Redesigning a minibinder for a Megasphaera YopX protein domain-containing protein, one round at a time

The target is a YopX protein domain-containing protein from Megasphaera, and the sequence used here may be one domain of it: MDTQWIDYRAWHHDKKVMIHVSEIDFRKHRIKGRAKDEVISARFDEVTLMPWTTYYDDSHDDVMIYEGDIVEVTHKDMKKRFVIDNEMGILLARCIADDLYPFVTFDLAMLLDDDERIKVIGNAYENPELLEMKEV
The binder is a 67-residue minibinder, and this is its starting sequence: RRRRGDISEERKGKILLIVLRQLREHGDRLSEAQVRRNQREVSGQLSPEQAERLAAAVERLLAARRQ

Structure prediction before any mutation:
């Protein structure tokens, strides 16, 4: 019946670590979670929260797609990279197409068509170098 | 691989607003060819009427650049 999960990652701006969030305190404006083997608590203004989109990629491992992820979409042997974002409550994929980033924007649901294969390859915080790559 | 809904008219309306905002705020940094390519690539998400509104906005931007 209930298969909707709420899940978050949090990027800590100063510590430069990704936190797998276990607690969100809306009253105190804090989060708590794990970064590797360390428990970290942070204020909302110290992190960027990244909700799980509720979608999985098409890899064998069915990787969860979060906001901030960089995905590679394959269609007819052509590959394009997108960063996953949210604006006005709409989950978006912004194409990392060389000279048009970030202006080519799609509703993420349209990229999850049967004819396209989507794979998480990193995220904009741990892998910023992926935002500057052109397709070969 | 669960998919969440189709593109409702409400969502199309929000996509149009997002694309129009992006054009207003950043369109001047793109060449005419880039602006037209952007328009073509994103128009499939919109109704025909909304795509016409985007096309009109693109033409206004490009006309303003010519003086």
């Amino acid at each position: 019946m209930d298969t909707q999960w709420i899940d978050y990652r949090a990027w800590h701006h100063d510590k430069k670590v990704m936190i797998h969030v276990s607690e969100i305190d809306f009253r105190k404006h804090r989060i708590k979670g794990r970064a590797k083997d360390e428990v970290i608590s942070a204020r909302f203004d110290e992190v960027t929260l990244m909700p799980w989109t509720t979608y999985y990629d098409d890899s064998h491992d069915d990787v969860m797609i979060y906001e901030g992820d960089i995905v590679e979409v394959t269609h007819k042997d052509m590959k394009k990279r997108f960063v996953i974002d949210n604006e006005m409550g709409i989950l978006l994929a912004r194409c990392i197409a060389d000279d048009l980033y970030p202006f080519v924007t799609f509703d993420l649901a349209m990229l999850l068509d049967d004819d396209e294969r989507i794979k998480v390859i990193g995220n904009a915080y741990e892998n910023p170098e992926l935002l500057e790559m052109k397709e070969v | 691989r669960r998919r969440r809904g189709d593109i409702s008219e409400e969502r199309k309306g929000k996509i149009l607003l997002i694309v129009l905002r992006q054009l207003r705020e950043h369109g001047d940094r793109l060449s005419e060819a880039q602006v037209r390519r952007n328009q073509r690539e994103v128009s499939g998400q919109l109704s025909p009427e909304q795509a016409e509104r985007l096309a009109a906005a693109v033409e206004r931007l490009l006309a303003a650049r010519r003086q």

All structures and all outcomes in this document are computational predictions; none was measured in a laboratory. Whether any of these designs really binds is unknown.

The site on the target is mixed in character. Strand residues Ile90, Leu92 and Phe106, together with Ala109, Met110 and Leu112 on a helix, offer greasy surface. The loop from Leu100 to Phe103 adds a second nonpolar and aromatic patch. Charge is threaded between them: Glu87, Asp107, Asp58 and Asp113 are acidic, while Lys80 and Arg94 are basic. The starting binder meets this surface with an N-terminal loop and its first two helices. In the loop, binder Arg1 forms salt bridges with target Asp58 and Asp62, and Ile7 rests against Asp107 and Met110. On helix 1, Arg11 pairs with Asp107, Arg21 pairs with Glu87, and Ile18 covers Glu87, Met88 and Leu92. On helix 2, Gln45 hydrogen-bonds to the backbone of Thr105 and Asp107. This design is the first baseline.

The first round makes the mutations R3N/H26L/L30W/G44L. The variant ranks lower, and the baseline stays. Before the change, binder His26 sits against target Phe103, while Arg3, Leu30 and Gly44 make only light contact with the target. The variant's placement is too uncertain to read new contacts. One possible reason is the loss of a positive charge at position 3, near an acidic stretch of the target, but the four mutations cannot be separated.

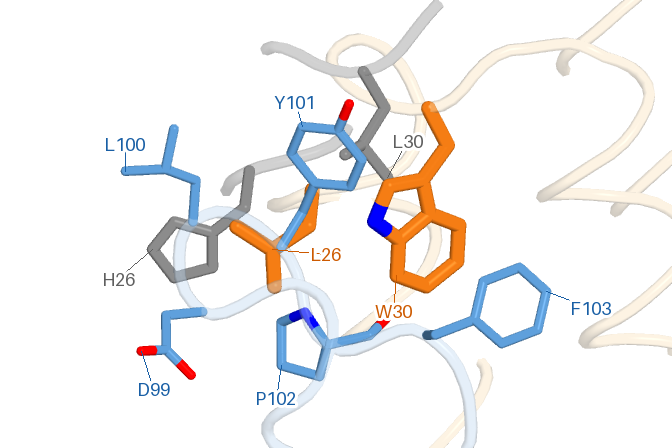
Binder mutations L30W and H26L near target Asp99, Leu100, Tyr101, Pro102 and Phe103, with the old side chains in gray, the new ones in orange and the target's residues in blue. The close-ups each come from a single predicted structure, whose polar contacts are dashed; a bond that most other predictions lack is treated as absent in the text.

The second round tests I18N/E41T, which is predicted to impair binding, so the baseline is unchanged. In the baseline, Ile18 on helix 1 lies on target Glu87, Met88 and Leu92, and Glu41 on helix 2 touches Val104. How the variant sits is not resolved. The likely problem is that asparagine puts a polar group where a greasy side chain had covered Met88 and Leu92, though the threonine may contribute too.

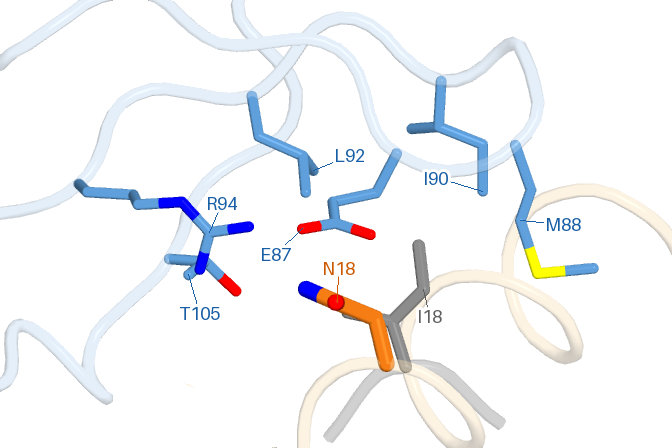
Binder mutation I18N beside target Glu87, Met88, Ile90, Leu92, Arg94 and Thr105.

Next come K14Y/L17R/R37L/Q45M, and this variant also ranks lower than the baseline, which is kept. Binder Lys14 had rested on target Ile90, and Gln45 had hydrogen-bonded to the backbone of Thr105 and Asp107 while covering Phe106 and Met110. Leu17 and Arg37 had been at the fringe. The new contacts cannot be read reliably. Methionine can still cover greasy surface but cannot replace glutamine's side-chain hydrogen bonds, which may be part of the cost.

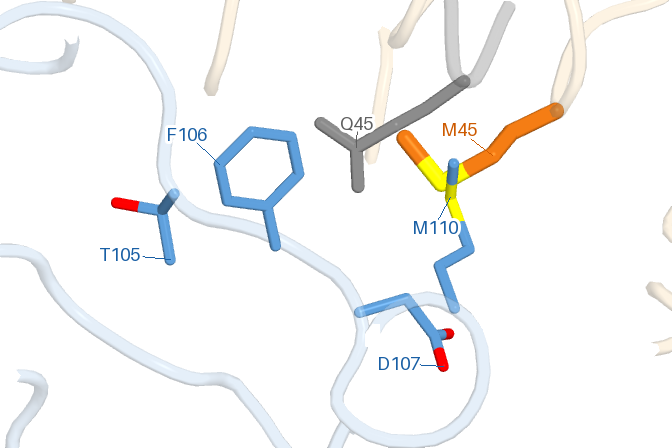
Binder mutation Q45M beside target Thr105, Phe106, Asp107 and Met110.

The fourth round is a single mutation, I15M, in the middle of helix 1. It ranks higher and becomes the new baseline. Ile15 had touched only target Asp107, whereas Met15 reaches Ile90 and Leu92 as well. Elsewhere, Leu30 and Gln34 now contact Pro102, while Ile7 loses its contact with Asp107. The probable reason is that methionine's longer, flexible, nonpolar side chain covers more of the greasy strand surface.

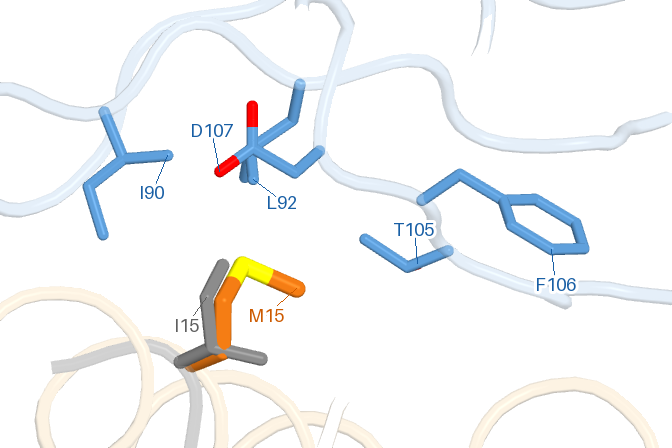
Binder mutation I15M beside target Ile90, Leu92, Thr105, Phe106 and Asp107.

On that baseline, the fifth round applies R11E/H26L/E41A/E49A. The result ranks far lower, and the Met15 design remains the baseline. Arg11 had formed a salt bridge with target Asp107 and lain on Ile90; His26 had met Phe103; Glu41 had touched Tyr101 and Val104; Glu49 had no lasting contact. The variant's own contacts are not dependable. Reversing the charge at position 11, opposite an aspartate, is a plausible source of much of the loss, but this round does not isolate it.

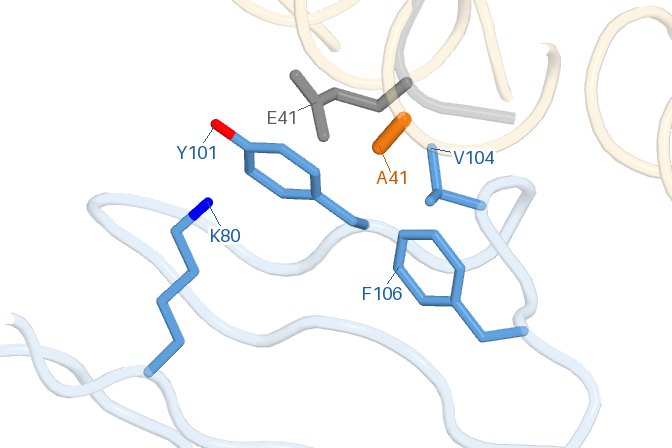
Binder mutation E41A beside target Lys80, Tyr101, Val104 and Phe106.

The sixth round carries R3K/R4L/R11H/Q45E, and it too is predicted to impair binding by a large margin. The baseline does not move. Arg3 had sat on target Tyr55, Arg4 had skimmed Ala109, Leu112 and Asp113, Arg11 had paired with Asp107, and Gln45 had bonded to the backbone of Thr105 and Asp107. No clear placement emerges for the variant. A glutamate at position 45 brings negative charge close to Asp107, which may hurt, though three other mutations share the result.

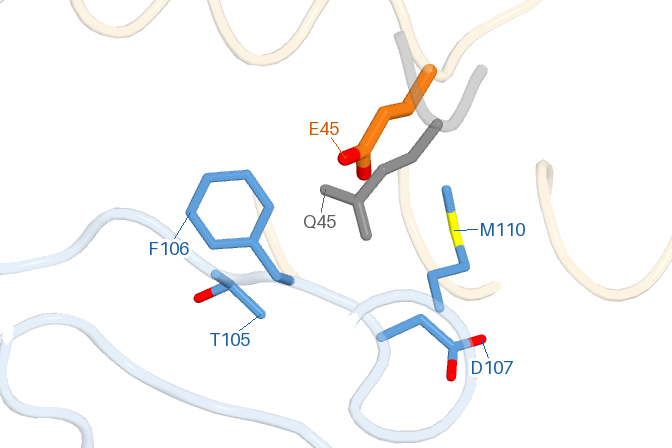
Binder mutation Q45E beside target Thr105, Phe106, Asp107 and Met110.

The seventh round tests R11E alone. It ranks lower, so Arg11 stays in the baseline. Glu11 still lies on target Ile90, but the salt bridge with Asp107 is gone, and two negative charges now sit near each other. Some contacts appear elsewhere, including a hydrogen bond from Lys14 to the backbone of Met88, while Met15 loses Ile90 and Glu41 loses Val104. Repulsion between like charges is the simplest reading.

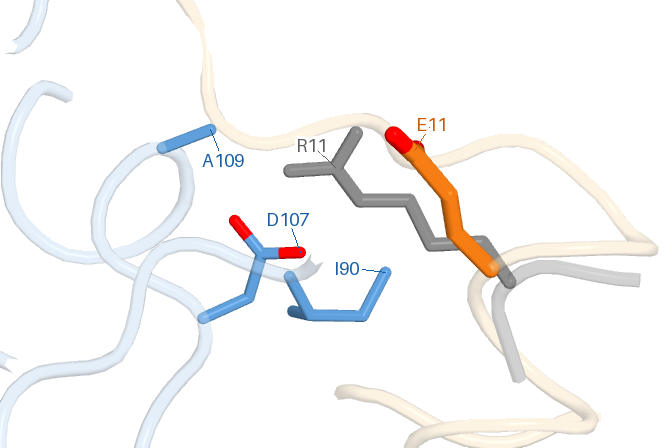
Binder mutation R11E beside target Ile90, Asp107 and Ala109.

Round eight combines G5Y/K14M/R37W/N38Y. This variant ranks far lower, and the baseline holds. Two of the replaced residues had been hydrogen-bonding to the target's loop: Arg37 to the backbone of Leu100 and Asn38 to the backbone of Pro102. Lys14 had covered Met88 and Ile90, and Gly5 had only grazed Asp113. The variant cannot be placed with assurance. The bulk of three new aromatic side chains may be hard to fit, but no single one can be blamed.

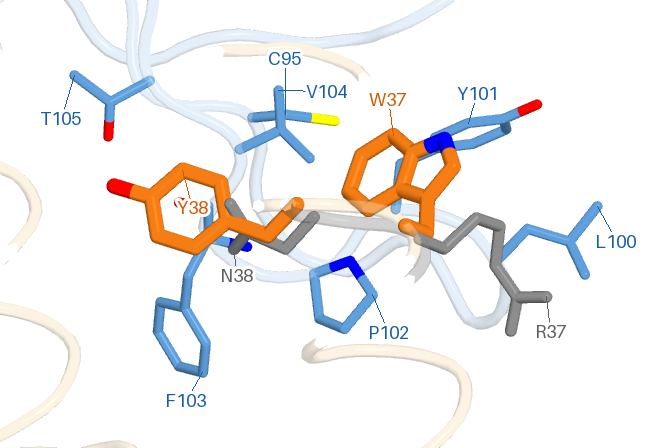
Binder mutations N38Y and R37W, with the variant laid onto the earlier design's pose, near target Cys95, Leu100, Tyr101, Pro102, Phe103, Val104 and Thr105.

The ninth round pairs Q22E on helix 1 with Q50D on helix 3. The pair is predicted to improve binding and is carried forward as the baseline. Gln22 had hydrogen-bonded to target Thr105 and to the backbone of Phe103. Glu22 keeps the bond to Thr105 and gains a salt bridge with Arg94. Position 50 has no lasting contact before or after, and Glu41 loses its touch on Val104. The new opposite-charge pair is a reasonable explanation, although Q50D was not tested separately.

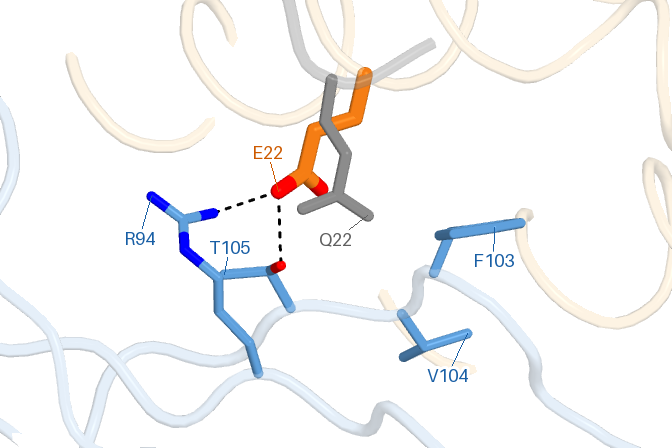
Binder mutation Q22E beside target Arg94, Phe103, Val104 and Thr105.

The tenth round makes E22A/Q45L. It ranks far lower, leaving the baseline in place. The first mutation removes the side chain that had paired with target Arg94 and bonded to Thr105. The second removes the one that had bonded to the backbone of Thr105 and Asp107. The variant's new contacts are unresolved, but neither alanine nor leucine can form such side-chain polar bonds, which probably accounts for some of the drop.

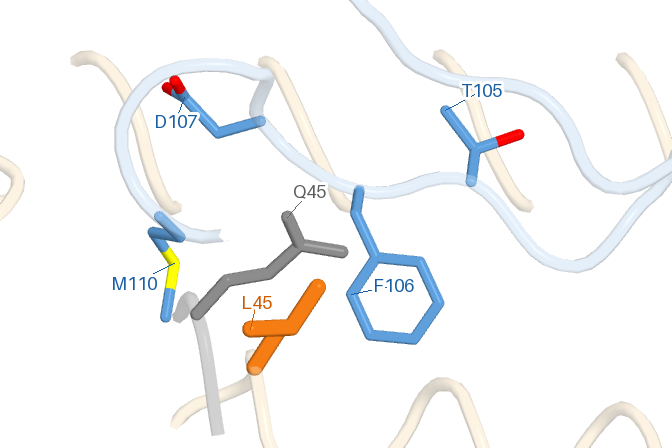
Binder mutation Q45L beside target Thr105, Phe106, Asp107 and Met110.

The eleventh round is A51R, on helix 3. It ranks about level with the baseline, and the mutation is not kept. Neither Ala51 nor Arg51 has a lasting contact with the target, so a near-neutral outcome is unsurprising: the added charge has no evident partner there.

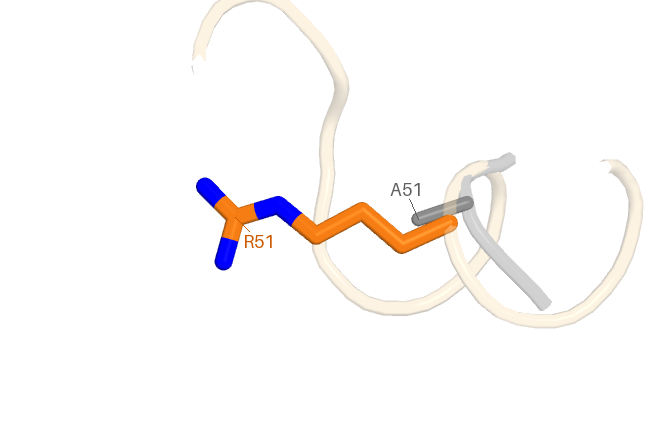
Binder mutation A51R, with no target residue close enough to be drawn.

The twelfth round changes one residue in the N-terminal loop, I7R. It ranks lower, and Ile7 is retained in the baseline. Ile7 had rested on target Ala109 and Met110; Arg7 finds no stable contact at all. Lys14 gains a hydrogen bond to the backbone of Met88, but Met15 loses Phe106. A charged side chain is likely a poor substitute for a compact greasy one against this nonpolar part of the target's helix.

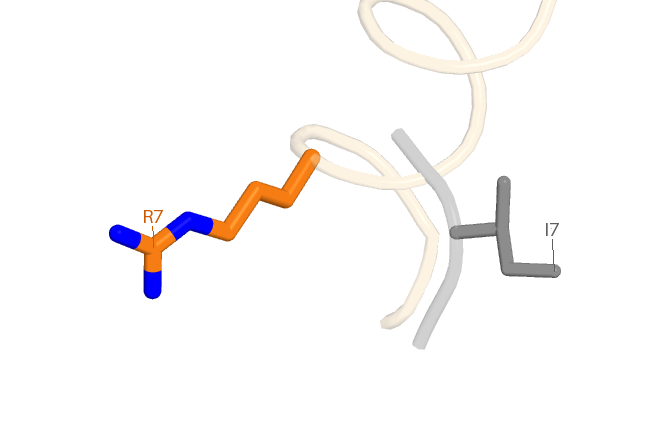
Binder mutation I7R, with the old binder laid onto the new pose and no target residue close enough to be drawn.

Round thirteen brings R11S/K14M/R21N/E41V. The variant ranks far lower, and the baseline survives again. Arg11 had paired with target Asp107 and Arg21 with Glu87, although Arg21 also lies near the like-charged Arg94. Lys14 had covered Met88 and Ile90, and Glu41 had touched Tyr101. The variant's placement is uncertain. Three positive charges vanish from a face that meets acidic residues, a credible cause for the group as a whole.

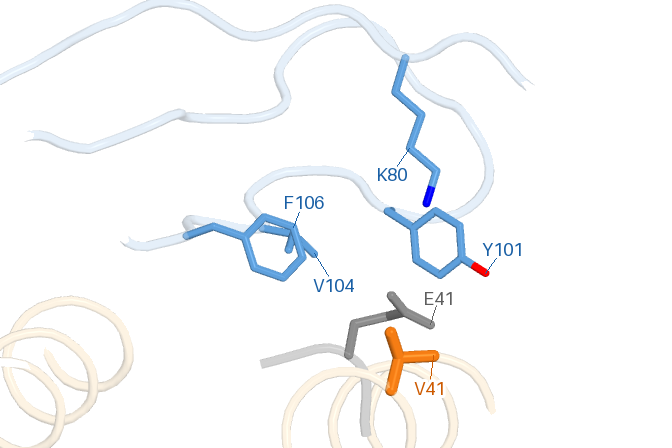
Binder mutation E41V, with the variant laid onto the earlier design's pose, near target Lys80, Tyr101, Val104 and Phe106.

The fourteenth round applies V19L/E32D/E41Q/L54F. It ranks higher and becomes the baseline. The clearest change is on helix 2, where Gln41 keeps Glu41's contact with target Tyr101 and adds a hydrogen bond to Lys80. Leu19 only brushes Thr105, as Val19 did, and positions 32 and 54 have no lasting contact in either design. Arg4 also gains Met110. The new hydrogen bond may help, but the four mutations were never separated.

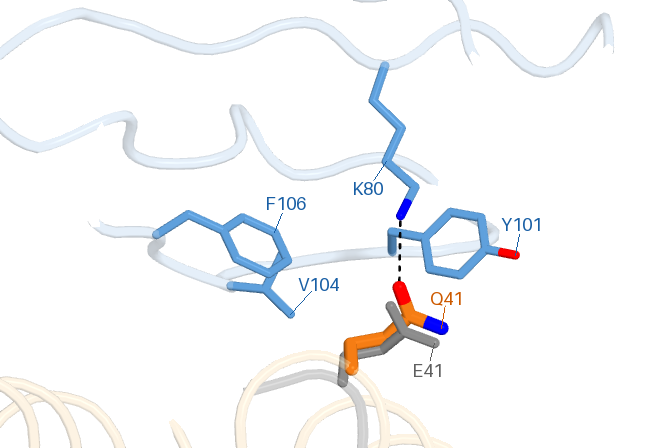
Binder mutation E41Q beside target Lys80, Tyr101, Val104 and Phe106.

The fifteenth round, R11K, is a conservative swap that keeps the positive charge. It still ranks lower, and the baseline keeps Arg11. Lys11 preserves both the salt bridge with target Asp107 and the contact with Ile90. The differences lie elsewhere: Arg4 loses Met110, and Met15 loses Asp107. The contacts at position 11 itself do not explain the result.

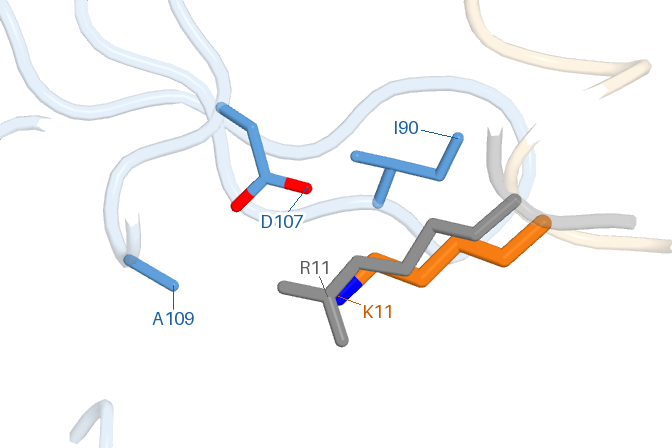
Binder mutation R11K beside target Ile90, Asp107 and Ala109.

Round sixteen combines R3I/L19F/E22D/L30I. It is predicted to impair binding, and the baseline stands. Asp22 retains the salt bridge with target Arg94 and the hydrogen bond to Thr105 but no longer packs against Thr105, while Phe19 now does. Ile30 holds the same contacts with Pro102 and Phe103 as Leu30. Ile3 shifts from grazing Leu112, Asp113 and Asp114 to grazing Tyr55, and Ile18 loses Glu87. Giving up Arg3's positive charge near two aspartates may matter, but the contacts do not settle it.

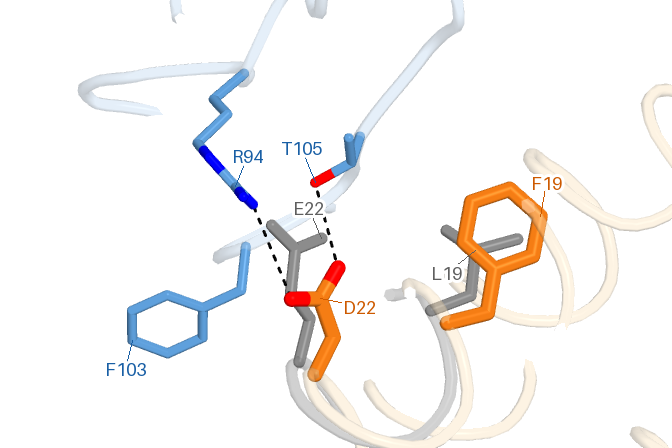
Binder mutations E22D and L19F beside target Arg94, Phe103 and Thr105.

The seventeenth round turns to the N-terminal loop with R2G/R3Y. The variant ranks lower, and the baseline is unchanged. Both arginines had made only slight contact, Arg2 with target Tyr55 and Arg3 with Leu112, Asp113 and Asp114. Gly2 and Tyr3 also touch lightly. Arg4 loses Met110, and Arg37 loses its hydrogen bond to the backbone of Leu100. Removing two positive charges near an acidic region is a likely contributor.

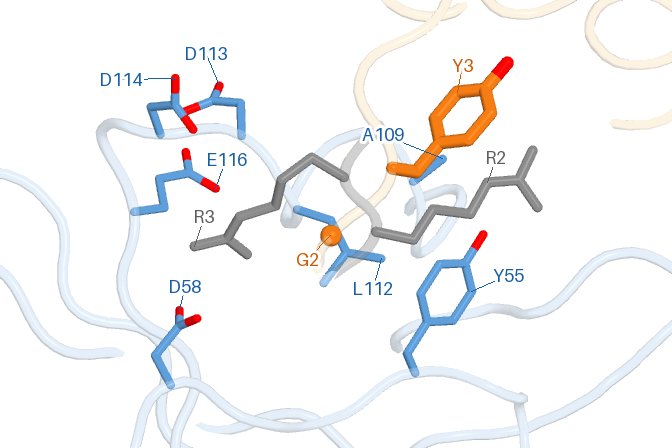
Binder mutations R3Y and R2G near target Tyr55, Asp58, Ala109, Leu112, Asp113, Asp114 and Glu116.

The overall best is therefore the baseline set by V19L/E32D/E41Q/L54F, which also carries I15M and Q22E/Q50D. It is predicted to rank far higher than the starting design, and its modelled interface is well defined: RRRRGDISEERKGKMLLILLRELREHGDRLSDAQVRRNQRQVSGQLSPEDAERFAAAVERLLAARRQ

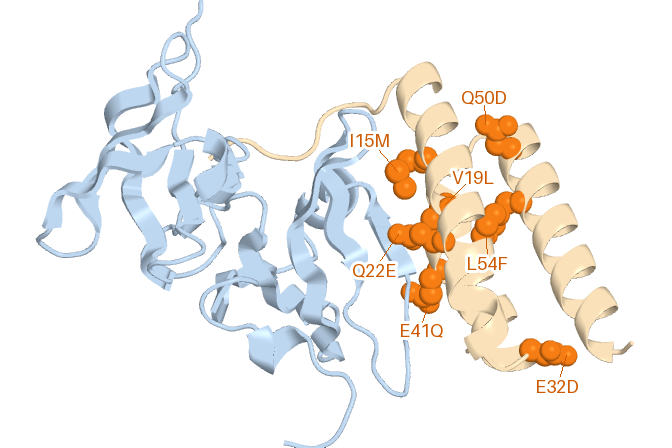
The whole final complex, with the target in pale blue, the binder in pale orange and the side chains that differ from the start shown as orange spheres.

Taken together, the predictions favor a binder that matches this target's mixture of greasy and charged surface. On helix 1, position 15 wants a long, flexible nonpolar side chain; methionine over isoleucine is the cleanest gain, tested alone. Position 7 wants a greasy residue against Ala109 and Met110, and arginine alone does worse there. Position 18 probably wants the same character over Met88 and Leu92, though its asparagine came with another mutation.

Position 11 favors arginine specifically. Glutamate and lysine each rank lower alone, so positive charge opposite Asp107 seems helpful but not sufficient. Position 22 appears to suit glutamate, facing Arg94 and Thr105; alanine and aspartate both appear in lower-ranked combinations. Position 45 is best left as glutamine, since methionine, glutamate and leucine all occur in losing groups. At position 41, glutamine reaching Lys80 looks favorable, while threonine, alanine and valine appear only in lower-ranked variants. Positions 22, 45 and 41 were always changed in company, so those lessons are tentative.

The N-terminal arginines are also worth keeping: every variant that replaces Arg3 ranks lower, again always with other changes. What to avoid is negative charge beside Asp107, charged residues on the nonpolar helix surface, and the loss of polar side chains that bond to the target's backbone. Helix 3 makes no lasting contact in the predicted interface, and the one change tested there alone makes little difference, so the predictions favor spending effort on the loop and the first two helices.